# Shaping a helical minibinder against MraZ

A tyrosine, with a ring suited to packing and a hydroxyl suited to hydrogen bonding, stands right behind the opening methionine of our target, the transcriptional regulator MraZ from Mycoplasmatota.

Target sequence: MYGKYPRTIDSKNRVMLPSKLRDNLGSKFYMTIGMENMVELRSQSEFNNFASKLNQQSNFDPKARMLKRLWLGNTQEIETDSQGRFVIPKQFLDKAAIQKDVIFVGMGNLVELWSLEKLTAYDEEISVEEMNAAAMHLADKDF

Starting binder, 64 residues: MSSSSSSSSKRERRESIEELLERLEQQFLKELEEAEDPEEAMEYIRNYRQIVRKLVKLMAEIDQ

A model of the two together, with the target as the first chain:
């Protein structure tokens, strides 16, 4: 599922899950912190697949242990209420620098939740021309 | 072209981007499987996500 869905967080730190993402995530899903300091949302099945791949890495490899700590150690199960809203825990708000304006980004099997300001600044680093060139390269190379 | 033609063209461009996104996902999954260490895997993930986010932004702009 791909798309961008701007939302605002209310005074109780709740946000409405976009209806187009609900089929992908369901009413119970997992929240983690991504390596770019944003919030990642995964369905139960996608989280289990992701966690399984990470757990295959050796615990004696310091780099593998750091990756497991980064993605698995900051994990929380989230459930939407009857209106389709969920609470973003304060630790996730703080790490993602989220105050009020957020944007959900459907990334296929992953949903990202960003501070709108942070994602806007991040996107200014890549031009449309660079994106078109990269997309054409990947399409040509793969097929 | 005029605005009426633009509406039909918007749907076709968006569908083309969606098809590209699906192909990119398959390429990414293949590359991720072939990554030799965690640092290489993280680089593939970061690069893939940057491209996807930009394509999603482009799709959203087309729909506007």
């Amino acid at each position: 599922m791909y798309g961008k869905y701007p939302r605002t967080i209310d005074s109780k730190n709740r946000v409405m899950l976009p209806s187009k993402l609900r089929d992908n995530l369901g009413s119970k899903f997992y929240m983690t912190i991504g390596m770019e300091n944003m919030v990642e949302l995964r369905s139960q099945s996608e989280f289990n697949n992701f966690a399984s791949k990470l757990n295959q890495q050796s615990n004696f490899d310091p780099k593998a242990r750091m990756l497991k700590r980064l993605w698995l150690g900051n994990t929380q199960e989230i459930e939407t209420d009857s209106q389709g809203r969920f609470v973003i825990p304060k630790q996730f708000l703080d790490k993602a620098a989220i105050q009020k304006d957020v944007i959900f980004v459907g990334m296929g099997n992953l949903v990202e939740l960003w501070s709108l300001e942070k994602l806007t600044a991040y996107d200014e680093e890549i031009s449309v021309e660079e994106m078109n060139a990269a997309a054409m390269h990947l399409a040509d190379k793969d097929f | 072209m005029s605005s009426s033609s633009s509406s039909s063209s918007k749907r076709e461009r968006r569908e083309s981007i969606e098809e590209l996104l699906e192909r990119l996902e398959q390429q990414f999954l293949k590359e991720l499987e072939e990554a030799e260490d965690p640092e290489e895997a993280m680089e593939y993930i970061r690069n893939y996500r940057q491209i996807v986010r930009k394509l999603v932004k482009l799709m959203a702009e087309i729909d506007q």

All structures and outcomes here come from computation, not from experiment. Each step changes the parent, the best design so far, and the changed residues are always the binder's. The starting design has no reliably predicted placement on the target.

## Leu21Glu, Leu24Val and Glu25Ile

All three positions lie in the binder's first helix, with no assignable contacts yet. The prediction flags a possible loss of affinity. The variant also lacks a credible placement, so contacts cannot explain the drop, and the parent stays.

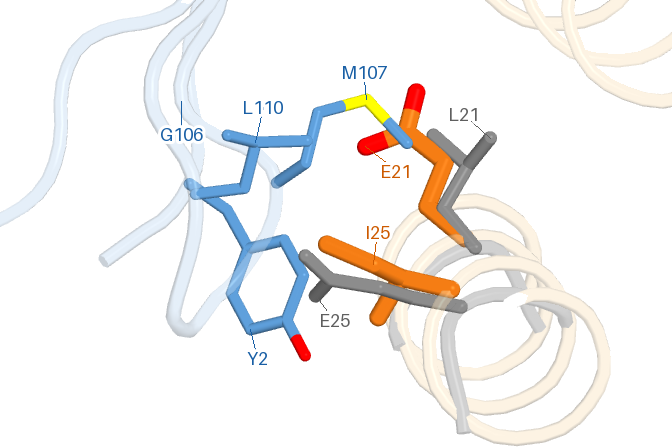
Glu25Ile and Leu21Glu near target Tyr2, Met107 and Leu110, with the old binder laid onto the new pose, old side chains gray, new ones orange and target residues blue. Each close-up shows one of several predicted models, with close polar atoms joined by dashes; the description keeps to bonds found in a majority of the models.

## Pro38Trp and Arg53His

These second-helix residues likewise have no known partners. The pair has essentially no effect on predicted binding and is not kept. Trp38 does pack on target Leu54, Gln57, Ala64 and Leu67, while His53 lies against target Trp114 and hydrogen-bonds to Glu112. Plausible contacts alone do not guarantee a gain.

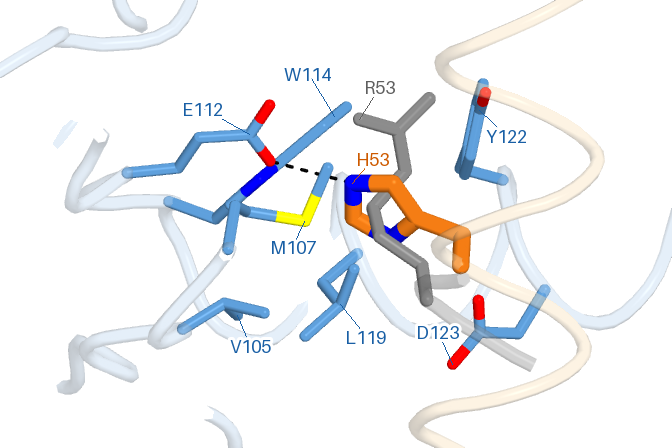
Arg53His with target Met107, Glu112, Trp114 and Tyr122.

## Leu21Phe, Leu24Val and Arg53Tyr

These changes span both helices of the still unplaced parent. Predicted binding is impaired. With no trustworthy pose for the variant either, the cause is unclear, and we keep the starting design.

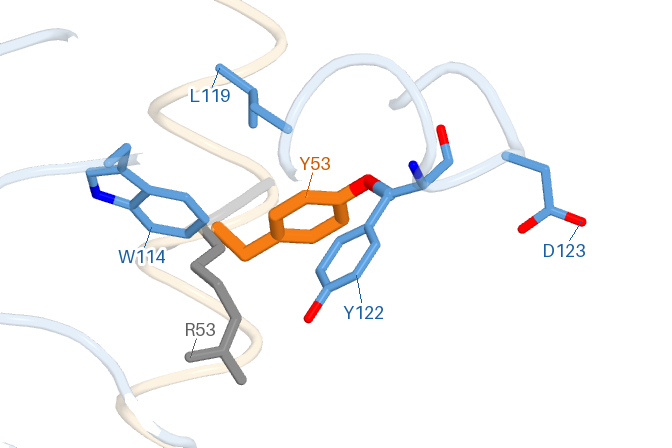
Arg53Tyr near target Trp114 and Tyr122, with the old binder laid onto the new pose.

## Leu29Gln and Lys30Arg

Neither of these first-helix neighbours has a defined partner. The model places the variant above the parent, and it becomes the new parent. The binder now settles on the target, but Gln29 only grazes target Lys53 and Arg30 makes no lasting contact, so their own interactions hardly explain the gain.

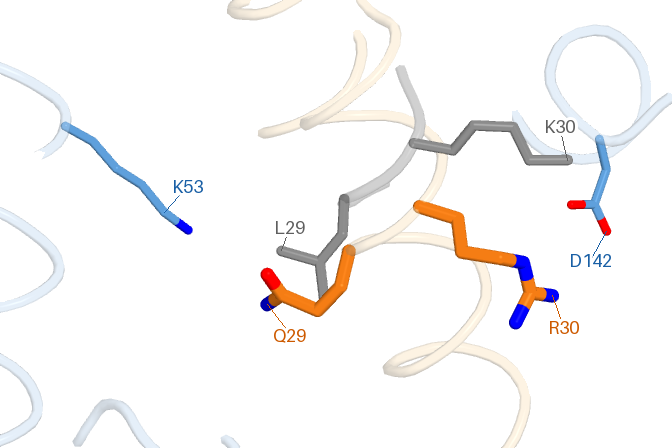
Leu29Gln and Lys30Arg with target Lys53 and Asp142.

## Glu25Asn, Gln27Arg and Arg49Gln

In the first helix, Glu25 hydrogen-bonds to target Tyr2 and Asn109, and Gln27 rests on target Asp142. In the second, Arg49 packs on target Met107 and forms a salt bridge with Glu40, but sits near the target's positive Arg42. The variant is expected to bind more strongly and is carried forward.

The pose shifts. Asn25 only brushes its former partners, Arg27 packs on target His137 and Leu138 and bonds to the His137 backbone, and Gln49 packs on target Met107 and Leu110. Relief of charge repulsion may help, though no change is tested alone.

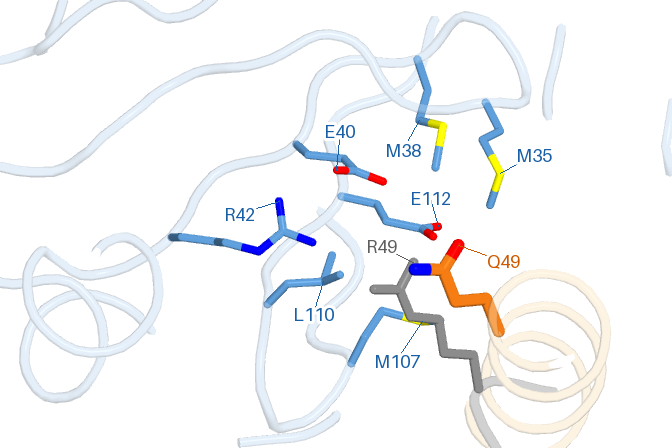
Arg49Gln with target Glu40, Arg42, Met107 and Leu110.

## Glu22Lys and Glu61Tyr

Glu22 lightly touches target Tyr2, and Glu61, late in the second helix, sits near the like-charged target Glu125. The prediction is a large regression, so the parent stands. Neither new residue holds a contact, and the binder loses a backbone hydrogen bond to target Tyr2 and packing on Glu124 and Met131. These indirect losses may outweigh any relief of repulsion.

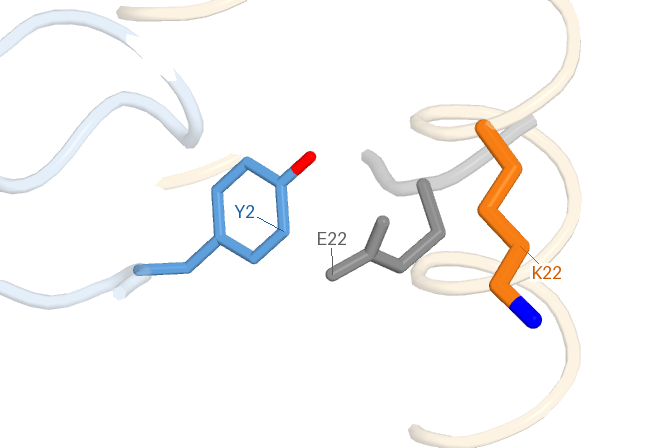
Glu22Lys beside target Tyr2.

## Ala41Phe and Ile51Val

Both lie in the second helix, where Ala41 has no steady partner and Ile51 skims target Glu130. The model flags a possible affinity gain, and both changes are kept. Phe41 packs among target Phe50, Lys53, Leu54, Gln57 and Trp71, while Val51 meets target Ala134. The ring probably fills a largely hydrophobic space that alanine cannot reach, although Val51 may share the credit.

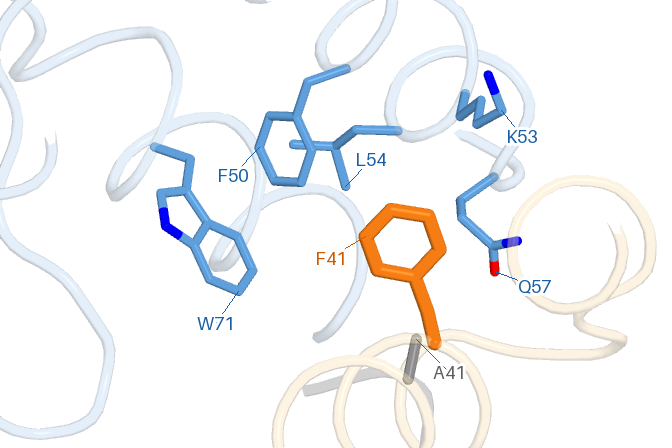
Ala41Phe among target Phe50, Lys53, Leu54, Gln57 and Trp71.

## Glu19Ala and Ile45Phe

Glu19 makes no stable contact, whereas Ile45, one turn from Phe41, packs on target Met35, Phe50 and Trp71. The pair weakens predicted binding and is dropped. Ala19 stays unengaged, and Phe45 retains only target Trp71. A second ring here may be too bulky to seat properly.

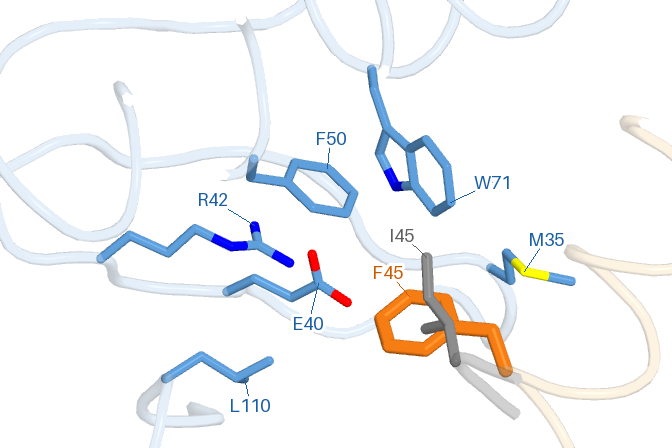
Ile45Phe with target Met35, Phe50 and Trp71.

## Gln29Thr and Glu43Ser

Gln29 now hydrogen-bonds to target Asn49 and Lys53 and packs on the lysine, while Glu43 has no regular partner. Modelled binding is impaired, and the parent remains. Ser43 adds no contact, and Thr29 scarcely reaches target Lys53, suggesting that it is too short to replace glutamine.

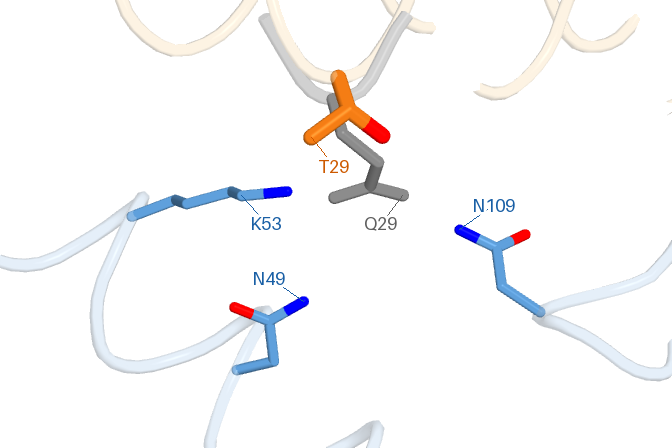
Gln29Thr with target Asn49 and Lys53.

## Glu40Arg and Val56Leu

In the second helix, Glu40 is unengaged and Val56 nestles against target Tyr2, Gly3, Lys4 and Val105. The prediction puts this variant below the parent, which stays. Arg40 finds no partner, and Leu56 keeps only target Tyr2 and Lys4. Compact valine seems to fit these strands better.

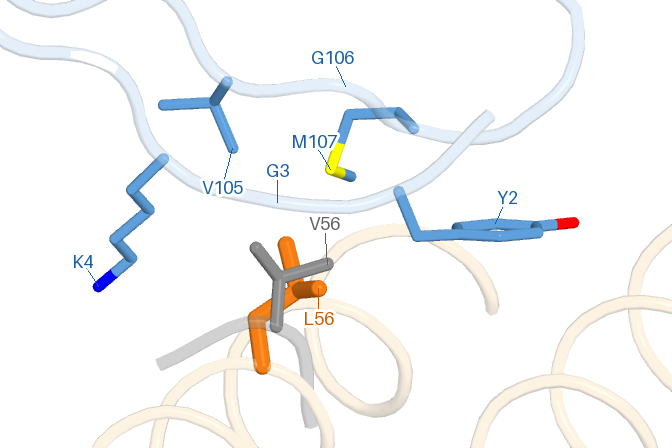
Val56Leu with target Tyr2, Gly3, Lys4 and Val105.

## Glu22Trp, Phe41Tyr and Glu43Leu

Glu22 grazes target Tyr2, Phe41 occupies the patch around target Phe50 and Trp71, and Glu43 has no steady contact. The variant will presumably bind far more weakly and is discarded. It no longer has a reliable placement. Burying a hydroxyl at 41 could be costly, but either other change could be responsible.

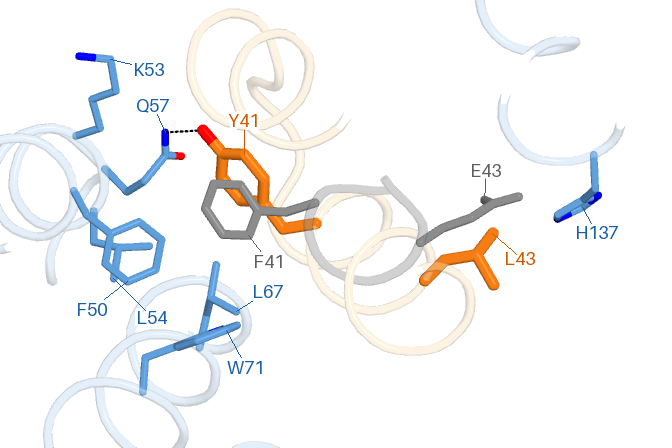
Phe41Tyr and Glu43Leu with target Phe50, Leu54, Leu67 and Trp71.

## Leu21Asn, Glu39Met and Val52Arg

Leu21 packs on target Tyr2, Glu39 forms a salt bridge with target Lys63, and Val52 packs on target Met107. The computed result is a large step backward, leaving the parent in place. Again the pose becomes uncertain. Removing a salt bridge while putting polar groups at packing positions may be too much at once.

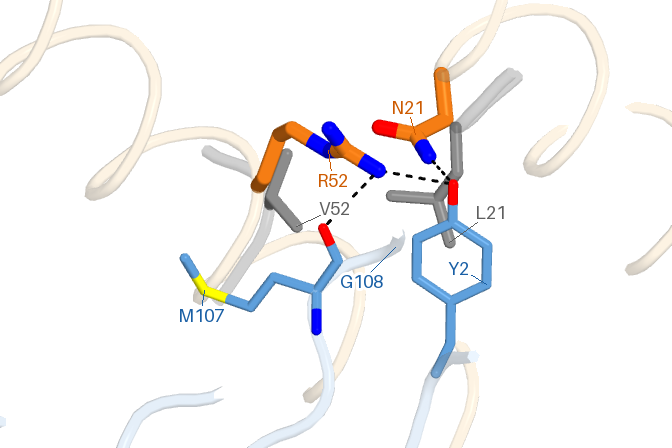
Val52Arg and Leu21Asn near target Tyr2, Met107 and Gly108.

## Leu21Thr and Pro38Gly

Leu21 rests on target Tyr2, and Pro38, at the start of the second helix, on target Asp61, Lys63 and Ala64. The prediction signals a possible affinity gain, and this becomes the parent.

Thr21 still packs on target Tyr2, now joined by binder Glu18, and the Gly38 backbone hydrogen-bonds to target Gln57 and Asp61. Unlike proline, glycine has a backbone NH to donate, and its small size may allow a closer approach.

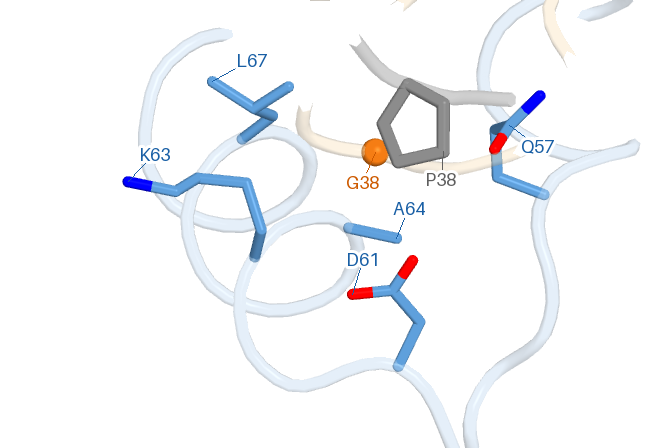
Pro38Gly with target Gln57, Asp61, Lys63 and Ala64.

## Thr21Leu and Asn47Asp

Thr21 touches target Tyr2, while Asn47 in the second helix has no lasting contact. The pair weakens modelled binding and is not kept. Asp47 remains unengaged. Leu21 still packs on the tyrosine, but binder Arg14, Glu18 and Glu22 lose their contacts with it, perhaps because the larger side chain holds the helix away.

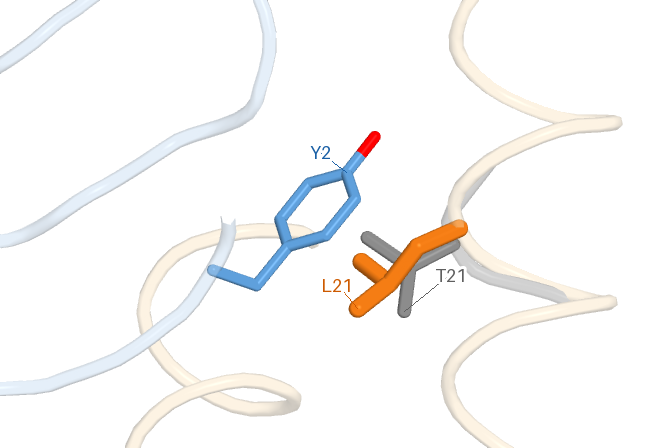
Thr21Leu beside target Tyr2, with the old binder laid onto the new pose.

## Met42Ala, Ile45Gln and Val52Ala

Along the second helix, Met42 packs on target Met35, Lys63 and Leu67, Ile45 on target Met35, Phe50 and Trp71, and Val52 on target Met107. Predicted binding is severely impaired, so the parent holds. Ala42 keeps only target Leu67, while Gln45 and Ala52 retain the old partners. Smaller or more polar side chains probably bury less hydrophobic surface, even with the same neighbours.

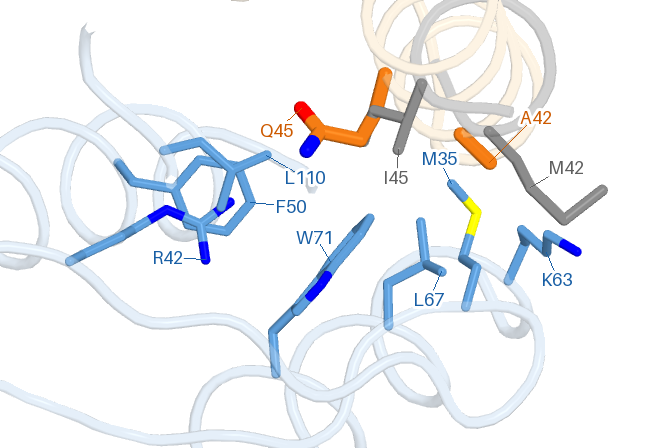
Ile45Gln and Met42Ala with target Met35, Phe50, Leu67 and Trp71.

## Glu34Gln, Gln50Leu and Lys54Arg

Glu34, late in the first helix, has no steady partner. Gln50 brushes target Glu36, and Lys54 forms salt bridges with target Glu124 and Glu130. The model ranks the variant about level with the parent, which stays. Gln34 is unengaged, Leu50 packs on target Ile126 and Met131, and Arg54 trades the salt bridges for packing on Met131. The gains and losses may cancel.

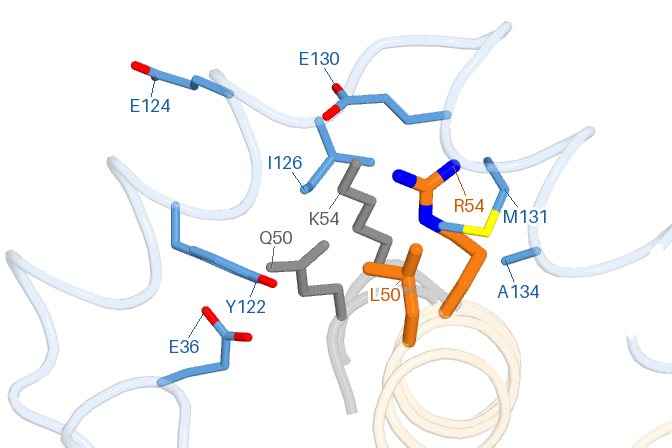
Lys54Arg and Gln50Leu with target Glu124, Ile126, Glu130 and Met131.

## Thr21Leu and Glu33Asp

In the first helix, Thr21 packs on target Tyr2 and Glu33 on target Lys53. The variant is expected to bind more weakly and is set aside. Asp33 gains a salt bridge with that lysine, but with Leu21 present, binder Glu18 again leaves target Tyr2. Two losses sharing Thr21Leu point toward threonine, although neither isolates it.

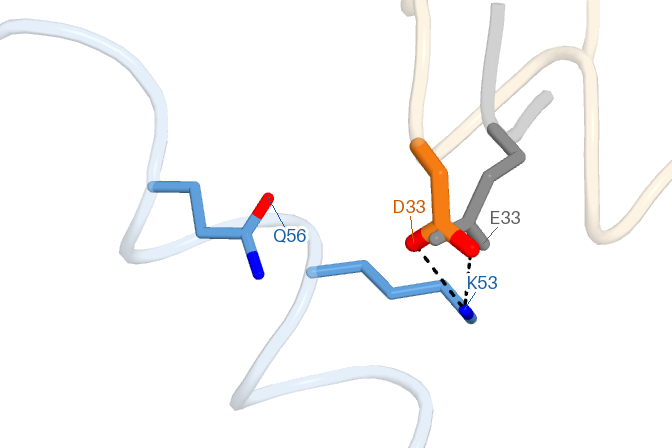
Glu33Asp with target Lys53 and Gln56.

## Arg23Gln, Glu33Gln and Gln50Phe

Arg23 packs on target Leu138, Glu33 lies on target Lys53, and Gln50 skims target Glu36. The prediction shows no real change, and the parent is retained. Gln33 adds a hydrogen bond to target Gln56 and Phe50 packs on target Ile126. Gln23 only grazes target Phe143, and binder Arg27 lets go of target His137, which may offset those additions.

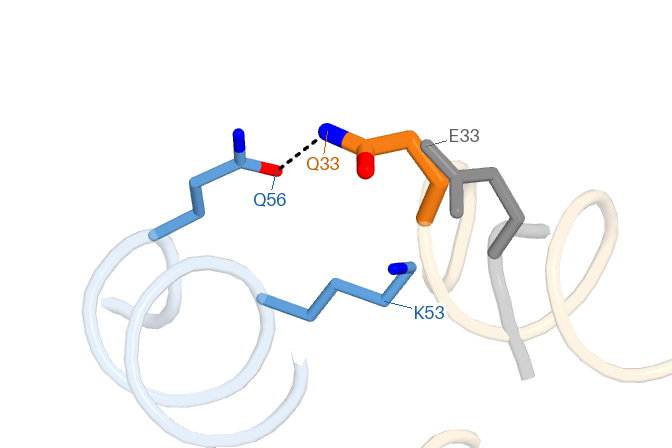
Glu33Gln with target Lys53 and Gln56.

## The resulting design

The best design carries Leu21Thr, Glu25Asn, Gln27Arg, Leu29Gln, Lys30Arg, Pro38Gly, Ala41Phe, Arg49Gln and Ile51Val. It is predicted to bind far better than the start, with a confidently modelled interface.

Final sequence: MSSSSSSSSKRERRESIEELTERLNQRFQRELEEAEDGEEFMEYIRNYQQVVRKLVKLMAEIDQ

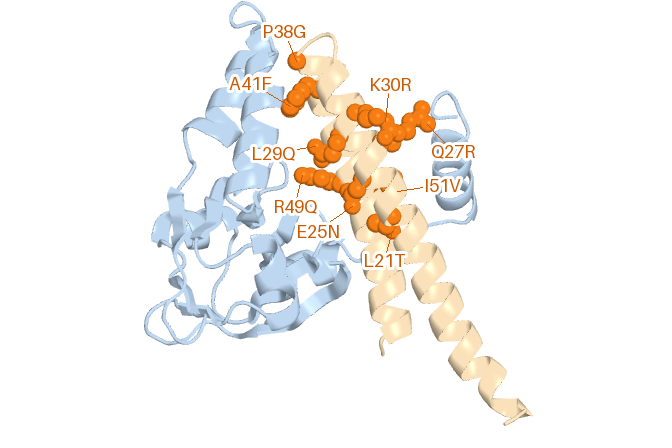
The whole final complex, with the target pale blue, the binder pale orange and side chains that differ from the start as orange spheres.

## What MraZ wants from a binder

The predictions favor a hydrophobic face on the second helix, with Phe41, Met42 and Ile45 covering target Met35, Phe50, Leu54, Leu67 and Trp71. Further along, they favor compact valines at 52 and 56 against target Met107 and the strand bearing Tyr2.

Around that tyrosine, the favored design has a small Thr21 and hydrogen bonds from Arg14, Glu22 and Asn25. Elsewhere, Arg27 reaches target His137, Gln29 reaches target Lys53, neutral Gln49 bonds to target Glu40, and the Gly38 backbone meets target Gln57 and Asp61. Binder Arg53, Lys54 and Lys57 pair with acidic target residues, though positions 50 and 54 appear to tolerate substitution.

Because every change came with others, the cautions are inferences. The predictions argue against extra bulk at 21, 45 and 56, a shorter side chain at 29, replacing Glu22 with lysine or tryptophan, and making the hydrophobic face smaller or more polar.